# Fitting a minibinder to a pilus biosynthesis protein domain

How can a small helical protein grip a surface where oily side chains lie among charged ones? It must bury the former while leaving the latter access to water or a polar partner. The target here is the toxin co-regulated pilus biosynthesis protein Q C-terminal domain-containing protein from an Alphaproteobacteria bacterium. All structures and binding effects below are computed, not measured.

Target sequence: MVQKNGVPLVASSCPQETDSSARRRLTRLSSGVNGARYLSVGPHGAPAAAAARAIGLYLTSVAVGRMEGLVTQNQRFDLVDCPWVLAQADDPRTLLQEMVAVAAHRGLIWASVPDPGHWLTGRLSRQKVQAALPYVVTVFDRASLANLGRAAGLQVRVERGRQGMLYLTGRKV

Starting binder: MTKESAIERAEALMKEAEELMKTATKEQKEELQISYNFAKIIKRQAERGLPLYGVESVLLYISEDIQKIQ

A model of the two together, with the target as the first chain:
């Protein structure tokens, strides 16, 4: 559903994390978990998925409409990574709940969405966000994204990024 | 915030942004276009009956950003 309703089929239409940024982020988030199980959710995760493989995480990838198979197979992931897709889902609450269901006990969920309350002065950031906005179906601010995470049972932190993005980090407790 | 109120507010902001674009600098037009696009997304979200997540605050941010250009 999400992928049919305007979700880009190629990642180039959404802001992409650099390899070095992805490696630093994933190393930090997987710290203390040898061989962490990593789930890449949706069509925009290829750069981070490549970084996950490079630093030795056990990579699984899933399309948004195929999350139910992982739940029924009782698969659990130490880190669930979902760039952009939460803003492109018709039902982001259900998507986040599915991510929580496949997260291991005390696992981490990471997601990114466009930030309507802050335009960085950098022209490239504005251009990339603007190019992706036609595919956005749900707008979040910092508080509403945090509330969504808490309603899903996560201990949350929401940070404002440099590229006009909000980042949700949620711990399953 | 009701879906009807969200649509009304978003449409008003879209019209305000369009008007300011007529006399805006290139950089201001880019900023106004982003504000316009976020308001349009909120309008569509409400029209489609999708859940609204903190849209009152977002509409306030958009309004404040537009006011800075005036």
């Amino acid at each position: 559903m999400v992928q049919k309703n305007g979700v880009p089929l190629v990642a180039s239409s959404c802001p992409q994390e650099t390899d070095s940024s992805a490696r630093r982020r994933l190393t930090r988030l997987s710290s203390g978990v040898n061989g962490a199980r990593y789930l890449s959710v949706g069509p925009h995760g290829a750069p981070a998925a490549a970084a996950a493989r490079a630093i030795g995480l056990y990579l699984t990838s899933v399309a948004v409409g195929r999350m139910e198979g992982l739940v029924t197979q009782n698969q659990r992931f130490d880190l669930v990574d979902c760039p952009w897709v939460l803003a492109q889902a018709d039902d982001p609450r259900t998507l986040l709940q599915e991510m929580v269901a496949v997260a291991a006990h005390r696992g981490l969920i990471w997601a990114s969405v466009p930030d309507p309350g802050h335009w960085l002065t950098g022209r490239l950031s504005r251009q990339k966000v603007q190019a992706a906005l036609p595919y956005v179906v749900t707008v979040f601010d910092r508080a509403s994204l945090a509330n969504l995470g808490r309603a899903a049972g996560l201990q949350v932190r929401v940070e404002r990024g440099r590229q006009g993005m909000l980042y949700l980090t949620g711990r399953k407790v | 915030m009701t879906k009807e109120s969200a649509i009304e507010r978003a449409e008003a902001l879209m019209k305000e942004a369009e008007e300011l674009m007529k006399t805006a600098t290139k950089e201001q037009k880019e900023e106004l276009q982003i504000s316009y696009n976020f308001a349009k997304i909120i309008k569509r979200q409400a029209e489609r009956g999708l859940p609204l997540y903190g849209v009152e605050s977002v509409l306030l941010y958009i309004s404040e950003d537009i006011q800075k250009i005036q």

Each variant is compared with the template, the best design so far. The binder has 70 residues, and every residue cited with a higher number belongs to the target.

## The charged rim and the loop

Problem: Do E27D in binder helix 2 and S57T in helix 3 weaken predicted binding?

Solution: No, they strengthen it. T57 packs against target D141, which serine only grazes, plausibly thanks to its extra methyl group. D27, like E27, barely reaches R126. Binder E31 gains a salt bridge to R126, while V58 leaves D141. Neither mutation is tested alone, and both enter the template.

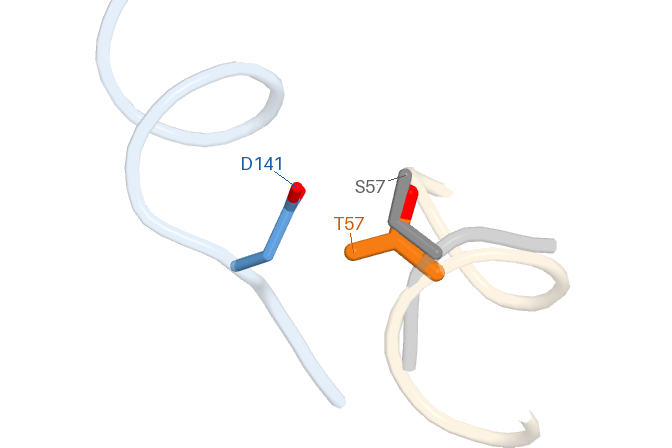
S57T beside target D141, with the old side chain gray, the new one orange and target residues blue. Dashes in these pictures mark polar contacts in a single prediction; some don't hold up in repeat predictions, and the text doesn't count them.

Problem: Would I34L and R48H, both in helix 2, be worth keeping?

Solution: No, predicted binding declines. L34 retains isoleucine's contacts with target W119, R126 and Q130. Histidine, shorter than arginine and mostly neutral, loses the salt bridge to D90, and binder L50 also leaves D90. These losses probably outweigh a new hydrogen bond from E30 to Q127.

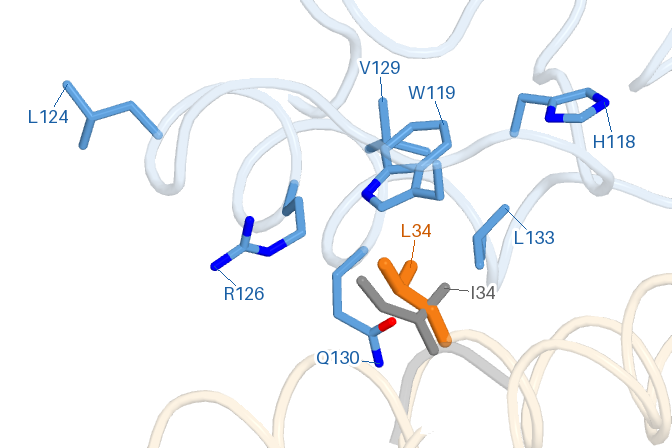
I34L among target W119, R126, V129 and Q130.

Problem: How would you characterise binding with E31K, Y53G and K68A?

Solution: Impaired, by prediction. Glycine at loop position 53 makes a backbone hydrogen bond to target S144 but gives up tyrosine's packing on P92, T138, F140 and L148, a likely cost. K31 replaces a salt bridge with a like charge near R126. Position 68 has no steady contact either way.

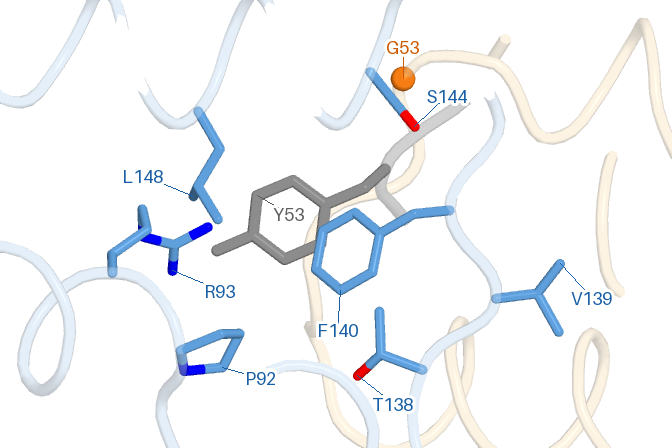
Y53G beside target P92, T138, F140 and L148.

Problem: With E30W, G54K and D65I, is predicted binding stronger or weaker?

Solution: Neither; about equal. W30 packs on target R126 and Q130, but the salt bridges from positions 30 and 31 disappear. I65 trades a hydrogen bond and packing with W119 for packing on L120, and K54 barely touches the target. Binder R48 adds hydrogen bonds to T138 and the V137 backbone. Gains may offset losses, and the template stays.

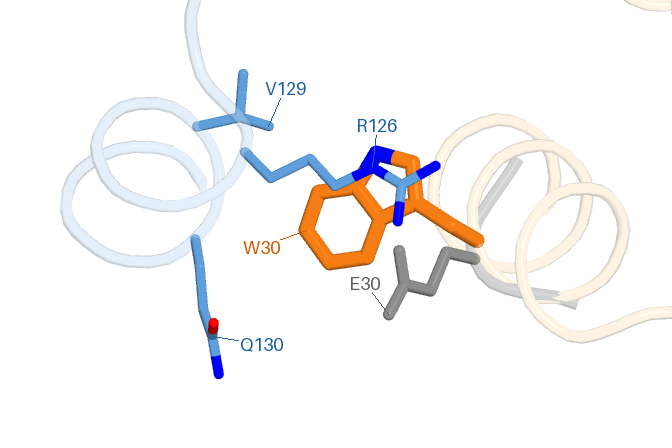
E30W near target R126 and Q130, with the old binder laid onto the new pose.

## The hydrophobic centre and its neighbours

Problem: Do F38P, I41L and P51D weaken predicted binding?

Solution: Yes, greatly. Binder F38 covers target P114, P116, L133 and V139, whereas proline only grazes W119 and L133. Proline also lacks the amide hydrogen that a helix needs, making it the main suspect. L41 loses L133, and a new salt bridge from D51 to R93 does not rescue the variant.

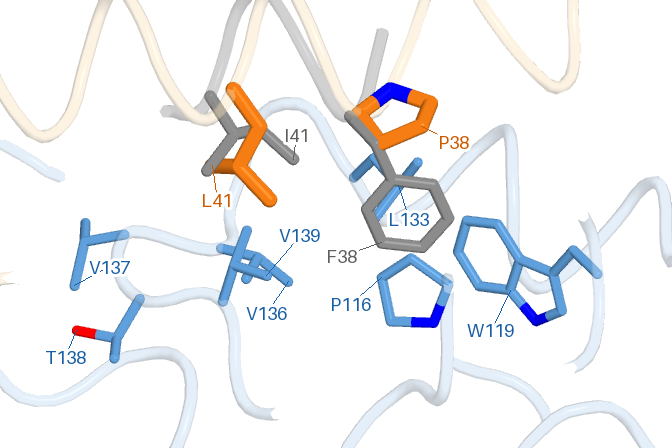
F38P and I41L facing target P116, L133, V136 and V139.

Problem: If L50M, Y53L and K68L were adopted, would they be worth keeping?

Solution: No, modelled binding falls sharply. L53 abandons tyrosine's four packing partners for target N147, and M50 moves from D90 to P92. Binder R48 exchanges its salt bridge for hydrogen bonds, while L68 makes no steady contact. Leucine's hydrophobicity seems a poor substitute for the ring's fit.

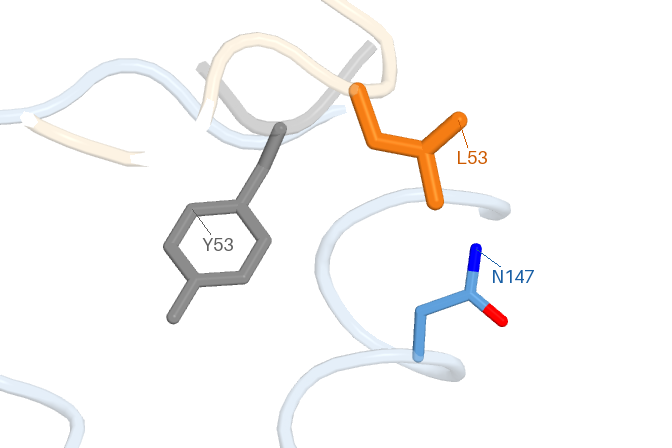
Y53L near target N147, with the old binder laid onto the new pose.

Problem: What is the binding outcome of I34V with R48V?

Solution: Severely impaired, in the model. V34, one carbon smaller, loses target W119, and V48 cannot pair with D90. Binder E30 also loses its salt bridge to R126. Both ends of the contact along helix 2 thus seem to loosen, and valine's low helix propensity may add to the cost.

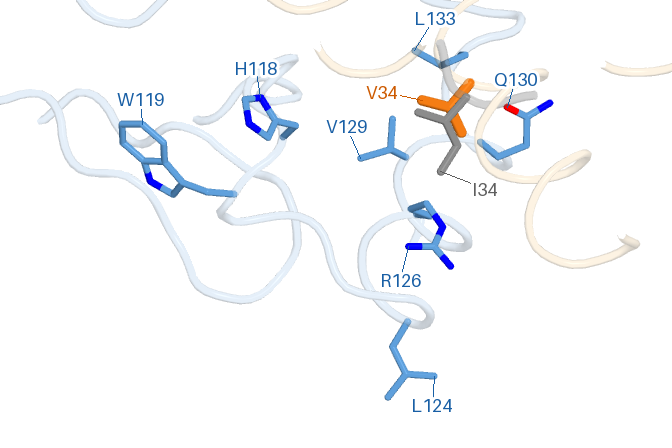
I34V beside target W119, R126 and Q130.

Problem: Which word fits E30V, Q45N and G54R: stronger or weaker?

Solution: Weaker, by a wide predicted margin. Binder Q45 packs on target T138 and hydrogen-bonds to the V139 backbone. Asparagine, one methylene shorter, bonds to the V137 backbone instead. V30 leaves R126, R54 barely makes contact, I42 leaves V139, and R48 loses its salt bridge. Glutamine's reach may matter, although its effect is not isolated.

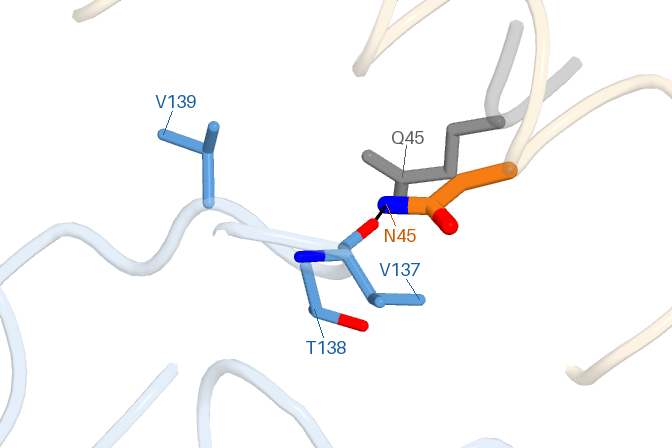
Q45N alongside target V137, T138 and V139.

Problem: Do Q33S and Y53W weaken predicted binding?

Solution: Yes, drastically. W53 packs on target S144, N147 and L148 and makes a backbone hydrogen bond to S144, but misses P92, T138 and F140. The larger ring apparently cannot sit where tyrosine does. In helix 2, the short S33 nearly loses glutamine's contact with Q130.

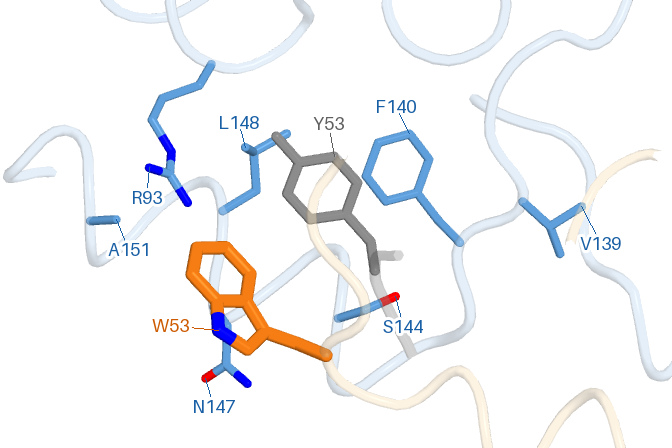
Y53W near target F140, S144, N147 and L148.

## Where helices 2 and 3 meet the target

Problem: Would F38W, T57I and K68E be worth adopting?

Solution: No, computed binding declines. W38 keeps phenylalanine's partners and adds target W119, I57 still packs on D141, and E68 has no steady contact. The contacts do not explain the decline, though crowding at 38 or a missing hydroxyl beside D141 could contribute.

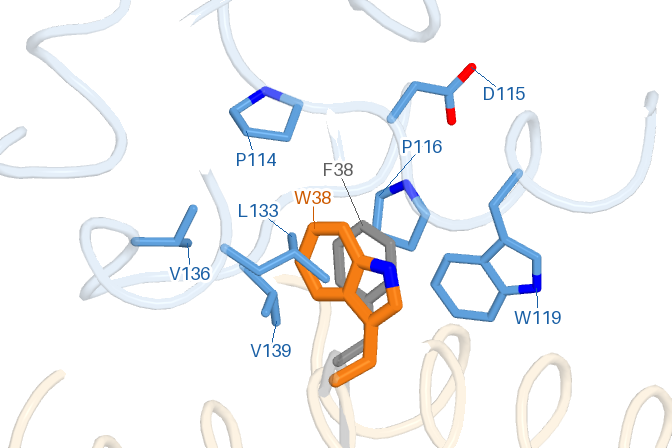
F38W among target P114, P116, W119, L133 and V139.

Problem: How would you describe binding with I42V, Q45E and Y61Q?

Solution: Greatly impaired in the prediction, which yields no reliable pose. In the template, I42 packs on target V139, Q45 bonds to its backbone, and Y61 lies on P116 and G117. The mutations shrink two packing groups and remove an amide hydrogen-bond donor, but any explanation remains tentative.

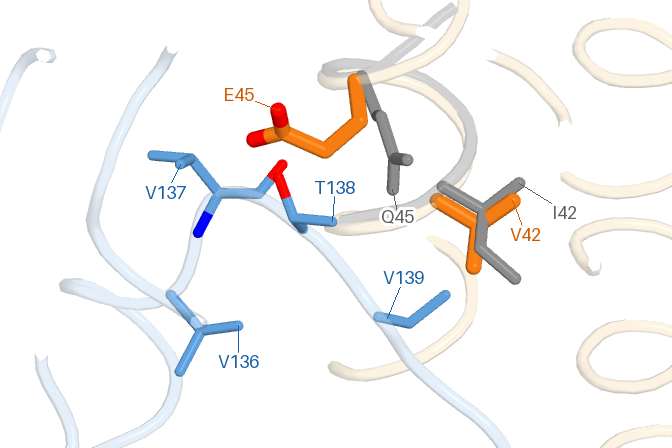
Q45E and I42V near target T138 and V139, with the variant laid onto the earlier design's pose.

Problem: Is predicted binding stronger or weaker with E31H, Y53F and T57D?

Solution: Much weaker. F53 lacks only tyrosine's hydroxyl, yet relocates to target A143 and N147. D57 puts a negative charge beside D141, which probably repels it, and H31 loses the salt bridge to R126. Binder R48 loses its bridge too. With so much changing, the hydroxyl's own role stays uncertain.

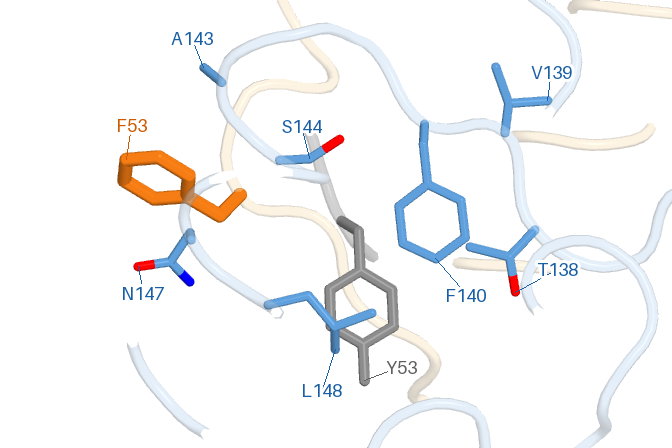
Y53F near target F140, A143 and N147.

Problem: Do E30R, R48A and V58A weaken predicted binding?

Solution: Yes, substantially. R30 still packs on target R126 but cannot form a salt bridge with it, and A48 loses D90. A58 keeps P116 but leaves V139, as does binder I42. Removing two charge pairs while uncovering a hydrophobic residue plausibly accounts for the drop.

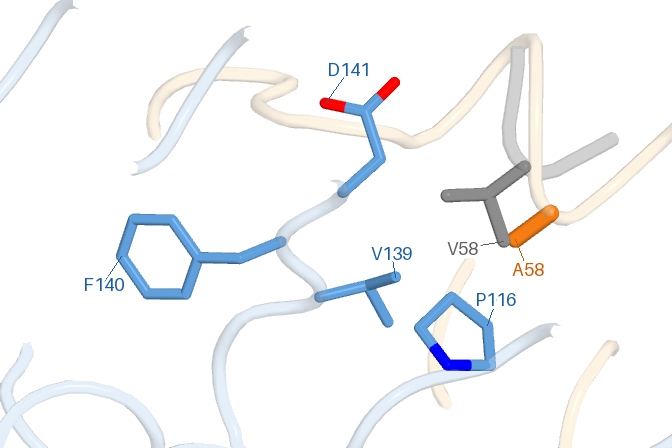
V58A beside target P116 and V139.

Problem: If I34Q, I41H and D65A were adopted, would binding benefit?

Solution: No, it is predicted to fall steeply. Q34 and H41 hydrogen-bond to the target backbone at W119 and V136, respectively, but Q34 leaves R126 and Q130, and H41 leaves V137 and V139. Binder F38 and Q45 lose V139 as well. A65 gives up W119 and only brushes L120. The new polar bonds seem insufficient to replace hydrophobic packing.

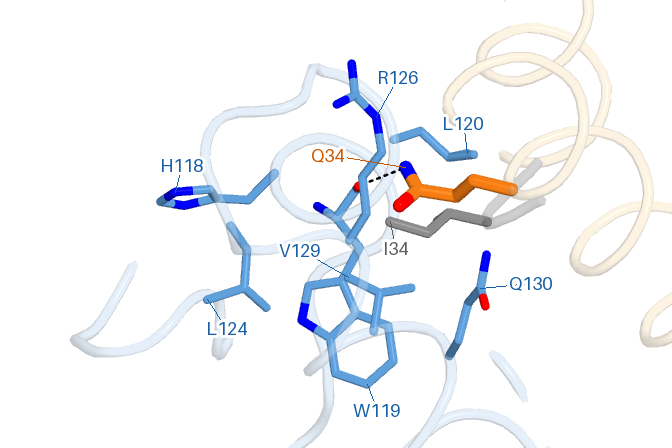
I34Q among target W119, R126, V129 and Q130.

Problem: How would you characterise binding with Q33R, Y53V and T57R?

Solution: Strongly impaired, as modelled. V53 merely skims target D141, S144 and N147, losing tyrosine's packing. R57 makes no steady contact despite having the opposite charge to D141, while R33 preserves contact with Q130. Complementary charge presumably needs suitable geometry to help.

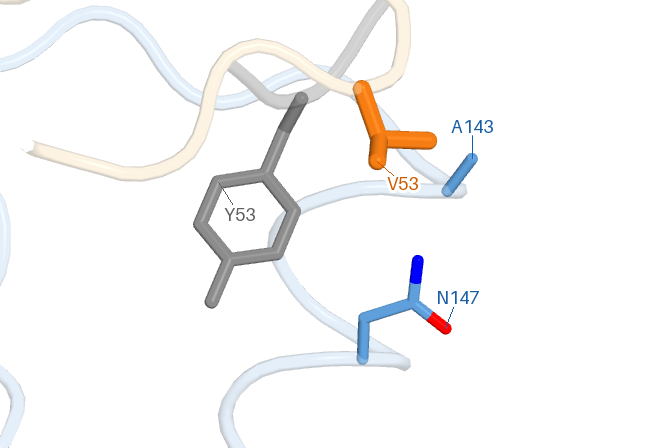
Y53V near target A143 and N147, with the old binder laid onto the new pose.

Problem: Do S5E, E31R and D65A make predicted binding stronger or weaker?

Solution: Stronger, and all three enter the template. A65 trades the hydrogen bond and packing with target W119 for packing on L120. R31 packs on R126 despite their like charges, and E5 in helix 1 has no steady contact. Alanine may suit both the helix and its nonpolar neighbour, but D65A also appears in a much weaker variant above. The contacts do not settle which mutation helps.

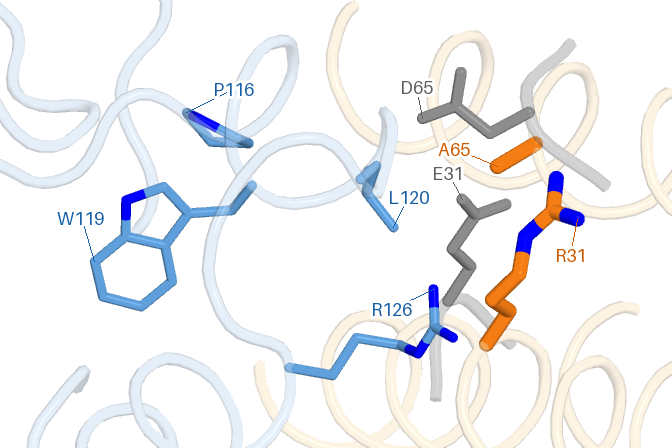
E31R and D65A with target W119, L120 and R126.

## What the target asks of a binder

The best design carries S5E, E27D, E31R, S57T and D65A. Its modelled interface is confident, and its predicted binding is far better than the starting binder's.

Final binder: MTKEEAIERAEALMKEAEELMKTATKDQKERLQISYNFAKIIKRQAERGLPLYGVETVLLYISEAIQKIQ

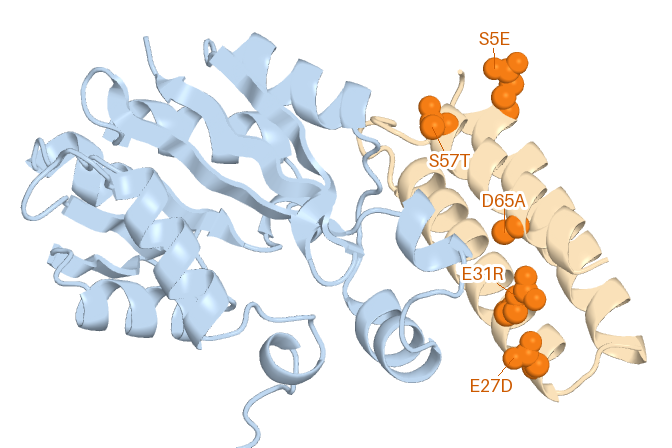
The final complex, with the target pale blue, the binder pale orange and side chains that differ from the start as orange spheres.

The predictions favor a hydrophobic centre, with binder I34 against target R126, V129 and Q130, F38 over P116, L133 and V139, and I41 on L133 and V136. I42 and V58 cover V139, Y61 lies on P116 and G117, and I62 and A65 meet L120. In the loop they favor Y53 against P92, T138, F140 and L148, since every variant replacing it scores lower in predicted binding.

Around this centre, the favored polar groups are Q45 reaching the V139 backbone, R48 pairing with D90, and T57 hydrogen-bonding to D141. Acidic D27 and E30 pair with R126, although position 31 need not be acidic.

Because mutations come in groups, the cautions are inferences: avoid proline at 38, polar residues at 34 and 41, smaller side chains in the centre, loss of arginine at 48, and charge at 57. Larger rings at 38 and 53 bring no predicted reward in these variants.